# Reading the interface between a minibinder and Tubby C 2

The target is Tubby C 2 from Clostridium, possibly a single domain of it: MKVNFKGLKNSAVKDENGKEILSFEKSKALPTRECYSIINVQQEKIGTIERIRSNFGLVNSPKIVISLNNDKITIKKDIKELREVYEITGNDISIIGDWNGINFKISKNNQVLATIDVENQESEKNYVVDVVDQSNLEEVLSIVFALCWIK

The starting minibinder has 93 residues: SVPMLKMRVKMLKMMVMRIYMMAKEAKKYSKDKKFFQQAIEDAQEFDKLLNYAEDELENNVKTEEEEKQAAKFVEDLTEPISKLMMILLKKLQ

Structure prediction before any mutation:
């Protein structure tokens, strides 16, 4: 199943027919955090994506926590050997390939959940998310949202 | 627990004060005054956030949910304060 995701400016994620399948709505958060609520098609809040304040002058260590279906996924940004390094922990999630590149995969329990292709069109980026199993759609899209936000 | 969170805030404030004092002293003798000035400003910002946490724990945390939110706030500050100390110590080698 392929889904187009247009990044943070477009909070709603729509299928190929333009039907909304998930949305990310900014919500109340602690002063140390920014929060988006994960909203399903039934308008139910099924989770949150929180970015912990990371820029304190000399300290720049962004961290995002996805809370979905009683599971937690954490994405951290660090710098090692003059390169930006991202660590993903929780729910047995990993990224295969360069998530900053034009193609990468999300895996869980050593099985590919989705392939993401980045299309650059003049004034906008489009993430083409090909989800292997639709039951993982919400988790995959939440991870893609967080990867876009941590940049 | 609220008492444990208050103690953690107190410990973090002491670490922040140490960072501040070390950076102020180092700034006097360093050629890299911008670095140590930034460390001073970072410490001052952390102190403001810790004072906010202290006031919340003292006056506004009454429910289990409020306690959980206060715990998240204190935890959110722990790693960046520790990283600032490590950055400062490495600079002073």
């Amino acid at each position: 199943m392929k889904v187009n995701f247009k990044g943070l400016k477009n909070s709603a994620v729509k299928d190929e027919n333009g039907k909304e399948i998930l949305s990310f709505e900014k919500s109340k958060a602690l002063p140390t955090r920014e929060c988006y609520s994960i909203i399903n098609v039934q308008q139910e809040k099924i989770g949150t994506i929180e970015r912990i304040r990371s820029n304190f002058g000399l300290v720049n260590s962004p961290k995002i926590v996805i809370s979905l279906n009683n599971d937690k996924i954490t994405i951290k940004k660090d710098i090692k050997e003059l390169r930006e390094v991202y660590e993903i922990t929780g729910n047995d999630i990993s990224i295969i390939g360069d998530w900053n590149g034009i193609n990468f995969k999300i895996s869980k329990n050593n099985q590919v959940l989705a392939t993401i292709d980045v299309e650059n069109q003049e004034s906008e980026k489009n993430y083409v998310v090909d989800v292997v199993d639709q039951s993982n759609l919400e988790e995959v899209l939440s991870i893609v949202f967080a990867l876009c936000w941590i940049k | 627990s609220v008492p444990m969170l208050k103690m953690r805030v107190k410990m973090l404030k002491m670490m922040v004060m140490r960072i501040y004092m070390m950076a102020k002293e180092a700034k006097k003798y360093s050629k890299d005054k911008k670095f140590f000035q930034q460390a001073i400003e970072d410490a001052q910002e952390f102190d403001k956030l810790l004072n906010y946490a202290e006031d919340e724990l003292e006056n506004n945390v009454k429910t289990e949910e409020e306690e959980k939110q206060a715990a998240k706030f204190v935890e959110d500050l722990t790693e960046p304060i520790s990283k600032l100390m490590m950055i400062l110590l490495k600079k002073l080698q």

The site on the target has two loop patches, one formed by L30, P31 and T32 and the other by R53, F56, G57, L58, V59 and S61, along with the strand residues R33 and I52. The binder faces them with helices 2 and 3. Every structure and outcome here reflects how a prediction model sees the interface, and none is a laboratory measurement. Each candidate is made from the best design so far, called the reference, and is compared with it.

## The rim at target L30 and the face of helix 2

Binder Q69, on helix 3, only grazes target L30. What does Q69E do?

Predicted affinity holds about level, and the starting design remains the reference. The glutamate rests more fully against target L30, but this contact appears to add little.

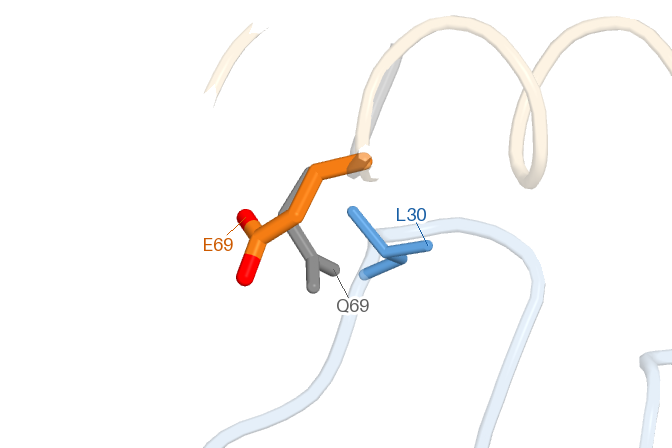
Q69E is shown beside target L30, with the old side chain in gray, the new one in orange and the target in blue. The close-ups each come from a single predicted structure, whose polar contacts are dashed; the text follows the consensus of the predictions, so the two can differ.

On helix 2, binder A39 brushes target L58, while binder D42 lies against target G57 and hydrogen-bonds to the backbone of L58. How do A39R and D42Q fare together?

Predicted affinity falls steeply, and neither change is kept. The candidate has no reliable modelled placement, so its contacts cannot be read. Two longer side chains may crowd the target loop, though the pair leaves each one's share unknown.

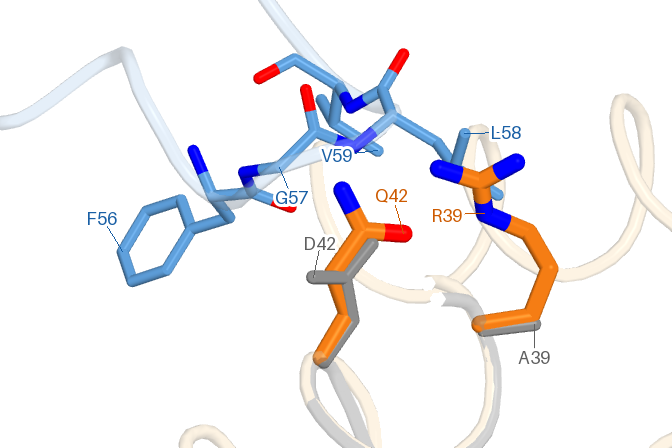
A39R and D42Q are laid onto the reference's pose beside target F56, G57, L58 and V59.

What happens with D42Q alone, which replaces the aspartate touching target G57 and the L58 backbone?

Predicted affinity falls, and the reference keeps D42. The binder's placement is again uncertain. A plausible reason is that a short carboxylate suits the loop's backbone NH groups better than a longer, neutral amide does. The smaller loss suggests that A39R added harm in the previous candidate.

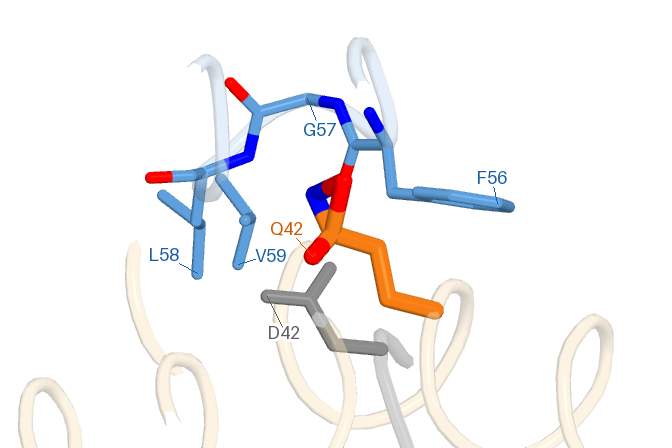
D42Q appears with target F56, G57, L58 and V59.

A turn along the helix from D42 and its bond to the target L58 backbone, binder F46 leans on target F56. What follows from combining D42S with F46V?

The result is a fall in predicted affinity, so both changes are dropped. The serine hydrogen-bonds to the backbone of target F56 and L58, and the valine still meets F56, but target G57 loses its packing with binder positions 38 and 42. The missing carboxylate, the smaller hydrophobic side chain or both could be responsible.

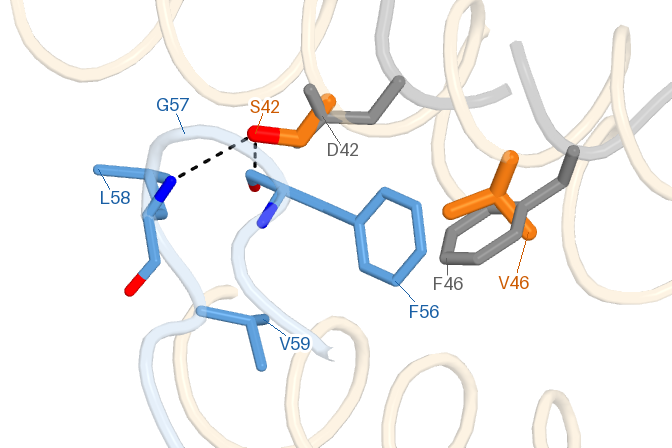
D42S and F46V are drawn against target F56, G57, L58 and V59.

Binder E45, also on helix 2, forms a salt bridge with target R53. Where does E45A leave the design?

Predicted affinity is essentially unchanged, and the reference stands. The alanine has no lasting contact with the target, and binder K83 stops packing against target S61. The salt bridge seems to be worth little, as is common when water competes for both charges.

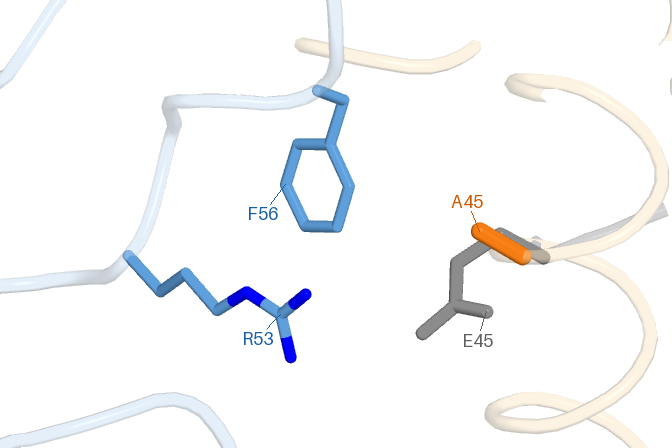
E45A is shown with target R53 and F56.

## Helix 3 across the two loop patches

Binder P80, in helix 3, sits against target F56, and binder A39 lightly touches target L58. What is the effect of A39V with P80A?

Predicted affinity falls a long way, and the pair is discarded. No dependable pose emerges, so contacts cannot explain the loss. The branched valine may fit poorly near the loop, or the alanine may offer target F56 too little surface.

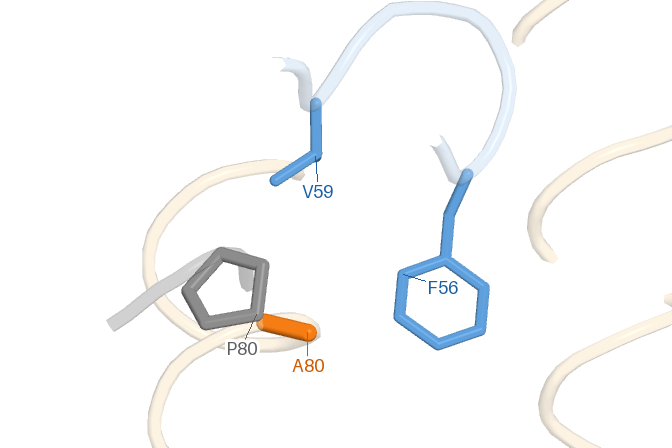
P80A is pictured near target F56 and V59.

Binder K83 lies against target V59 and S61 and hydrogen-bonds to the serine. How does K83I compare?

Predicted affinity rises, and this candidate becomes the reference. The isoleucine touches target V59 and I79, while binder E45 gains contact with target F56. A compact nonpolar side chain probably suits these hydrophobic neighbors well enough to outweigh the lost hydrogen bond.

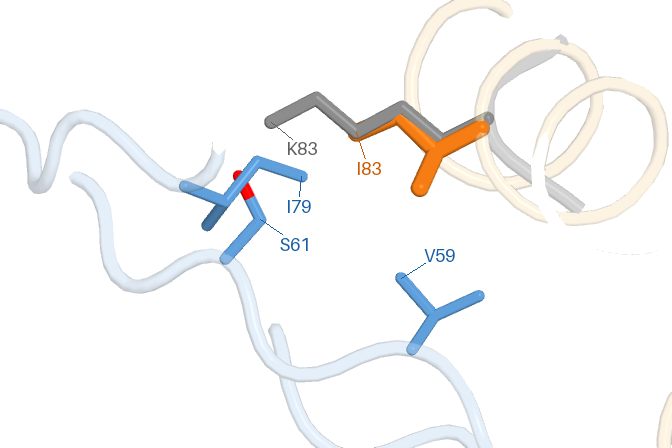
K83I appears among target V59, S61 and I79.

Binder K72 touches target L30, with its positive charge near that of target R33. What comes of K72Q?

Predicted affinity hardly moves, so the reference retains K72. The glutamine contacts both target L30 and R33. Removing the like charge is apparently not enough, perhaps because a flexible lysine can already turn its tip toward water.

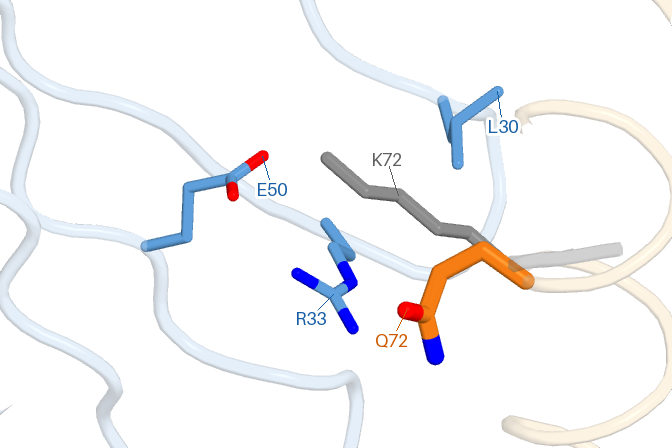
K72Q is drawn with target L30, R33 and E50.

Next to that lysine and its contact with target L30, binder F73 covers target P31 and T32. What do K72V and F73L do together?

They bring a rise in predicted affinity, and both join K83I in the reference. The valine keeps the contact with target L30 without placing a charge near R33, and the leucine keeps those with P31 and T32. Binder E45 also gains packing against target R53. The aliphatic pair may fit this loop more snugly, but neither change can be credited alone.

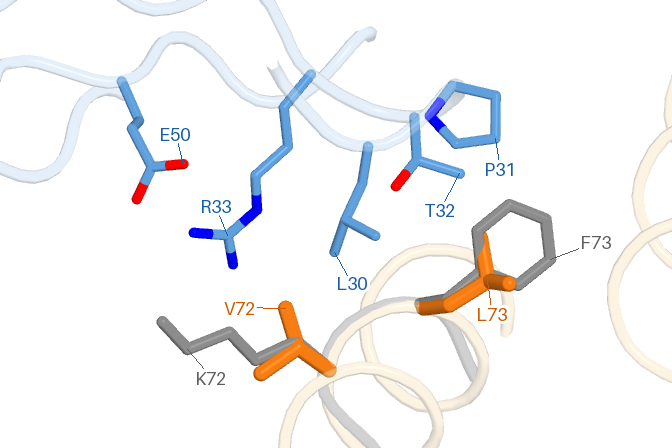
K72V and F73L are shown facing target L30, P31, T32, R33 and E50.

Binder V72 now rests on target L30, and farther along helix 3, binder I87 rests on target L58. How does a candidate with V72K and I87A perform?

Its predicted affinity falls, and V72 and I87 stay. The lysine touches target L30 and R33, bringing like charges together again. The alanine makes no consistent target contact, and binder L84 loses target V59. Repulsion at one end and thinner hydrophobic cover at the other could both contribute.

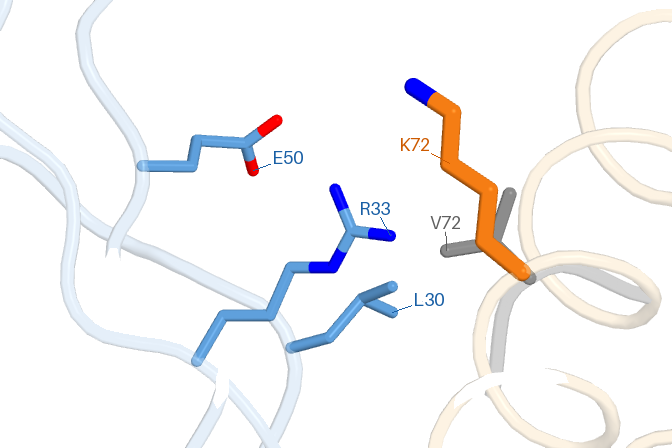
V72K is seen beside target L30, R33 and E50.

Binder L73 lies over target P31 and T32. What happens with L73K?

A large fall in predicted affinity follows, and the leucine is retained. The lysine reaches only target P31. Although binder Q69 gains target L30, other packing disappears: binder Y52 with target P31, binder L77 with target T32, and binder E45 with target R53. The likely cost is a charge placed in a largely nonpolar patch, which unsettles its neighbors.

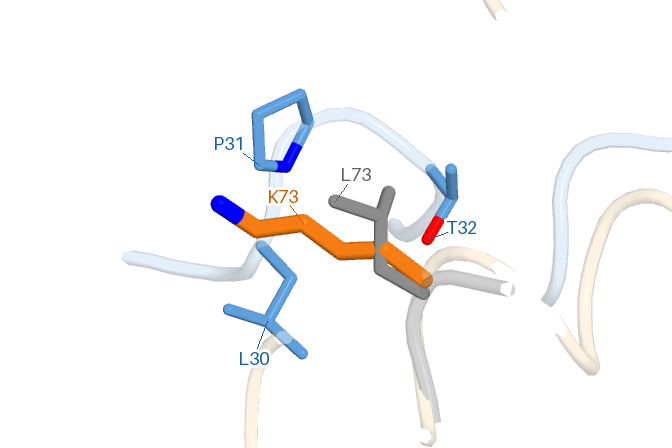
L73K is pictured with target L30, P31 and T32.

## Around target F56 and T32

Binder P80 contacts the ring of target F56. What does P80F do to the interface?

Predicted affinity rises, and P80F is carried into the reference. The phenylalanine touches target T32, I52 and F56, spanning the two patches. Binder D42 gains contact with target F56 and hydrogen bonds to the backbone of G57 and V59. Some packing is lost, between binder E45, L49 and D76 and target R53, F56 and R33, respectively. The ring probably fills space that proline left open, and removing a proline may also make the helix more regular.

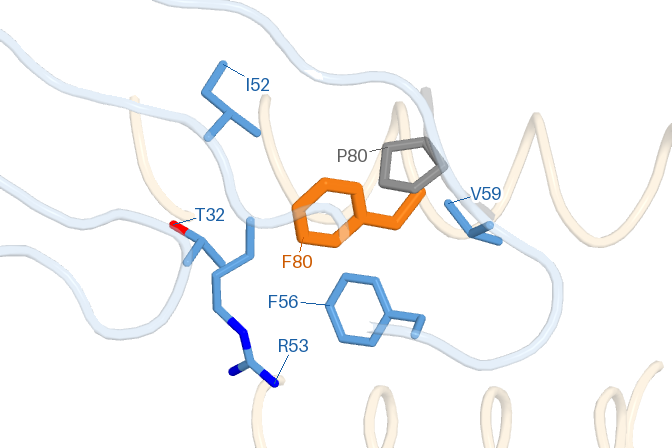
P80F appears amid target T32, I52, R53, F56 and V59.

Binder D42 now nestles against target F56 and G57 and hydrogen-bonds to the backbone of G57, L58 and V59. How does D42Q fare in this setting?

Predicted affinity falls, so the aspartate stays. The glutamine touches only target F56, with none of the backbone bonds. Binder Q38 also loses target G57, and binder L84 loses target V59. This supports the inference that the loop prefers aspartate's reach and charge.

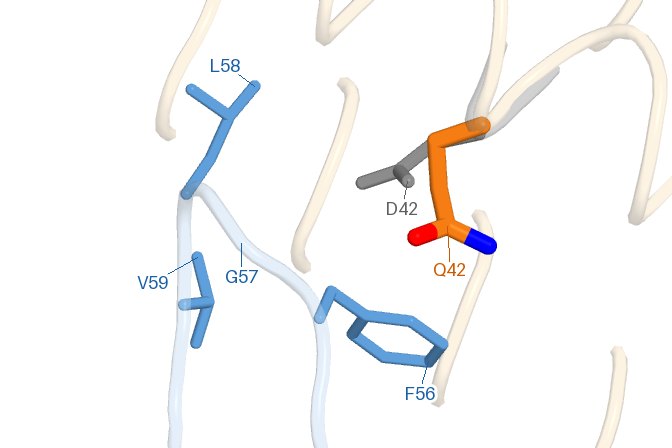
D42Q is shown along target F56, G57, L58 and V59.

Binder F35 leans on target L58. Binder D76 touches and hydrogen-bonds to target T32 and forms a salt bridge with target R33. What results from F35I with D76Y?

Predicted affinity falls sharply, and neither change is adopted. The modelled pose is too uncertain to show new contacts. A bulky, neutral tyrosine cannot keep the salt bridge and may crowd the site, but losing the ring at binder position 35 could matter too.

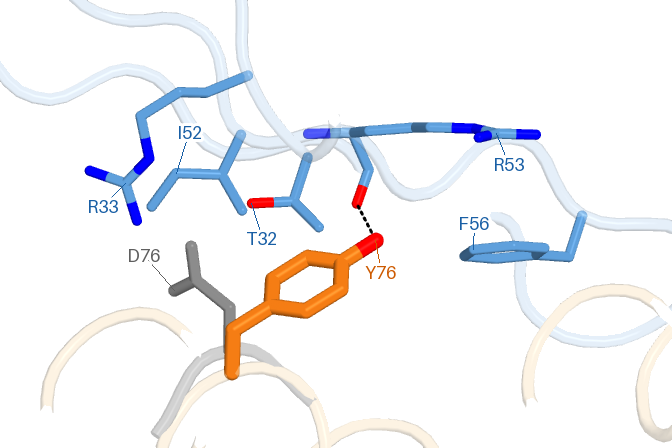
D76Y is drawn near target T32, R33, I52, R53 and F56.

In the current reference, binder L73 meets target L30, P31 and T32. What difference does L73V make?

Predicted affinity stays about the same, and the reference keeps its leucine. The valine holds target L30 and P31, though both it and binder L77 are out of contact with target T32. Since that loss is tolerated here, the earlier trouble with lysine more likely came from its charge, although binder F80 may now be compensating at target T32.

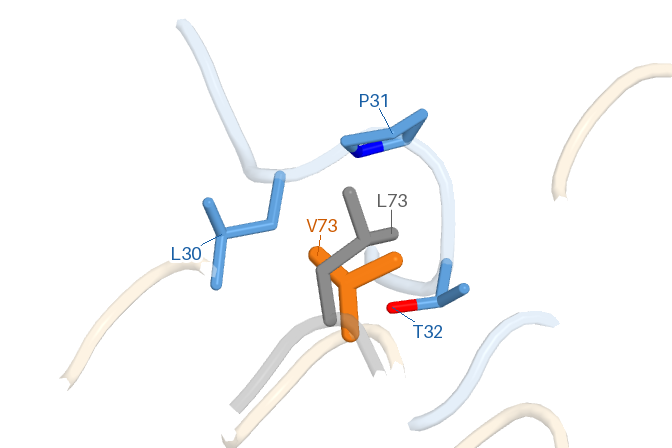
L73V is seen against target L30, P31 and T32.

## The interface as a whole

The best design overall carries K72V, F73L, P80F and K83I. Its modelled interface is confident, and its predicted affinity is far above that of the start.

Its sequence is: SVPMLKMRVKMLKMMVMRIYMMAKEAKKYSKDKKFFQQAIEDAQEFDKLLNYAEDELENNVKTEEEEKQAAVLVEDLTEFISILMMILLKKLQ

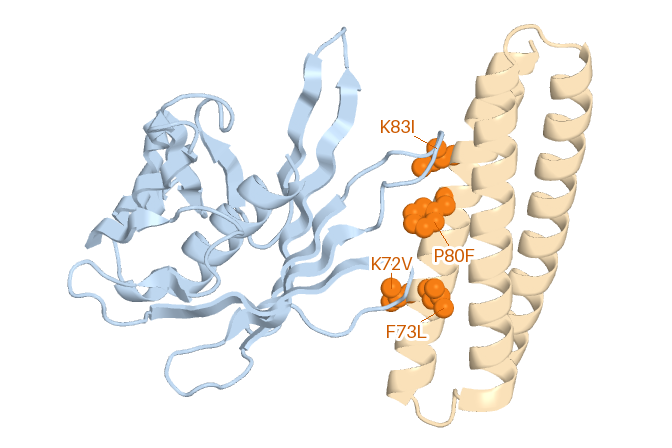
The final complex has the target in pale blue and the binder in pale orange, with the side chains changed from the start as orange spheres.

The predictions favor a hydrophobic face on binder helix 3. It has an aromatic ring at 80 reaching target T32, I52 and F56, isoleucine at 83 against target V59, and aliphatic residues at 72 and 73 over the target's L30–T32 loop. Either leucine or valine serves at 73. The best model also surrounds target F56, L58 and V59 with binder F35, F46, L84 and I87, although none of these is tested alone.

Among the binder's polar residues, the predictions most clearly favor aspartate at 42, bonded to the target's G57–V59 backbone. Aspartate at 76, paired with target T32 and R33, looks worth keeping on less direct evidence, while positions 45 and 69 tolerate the changes tried. The predictions argue against glutamine at 42 and lysine at 73 and, more tentatively, against larger side chains at 39, tyrosine at 76 and smaller side chains at 35, 46, 80 or 87.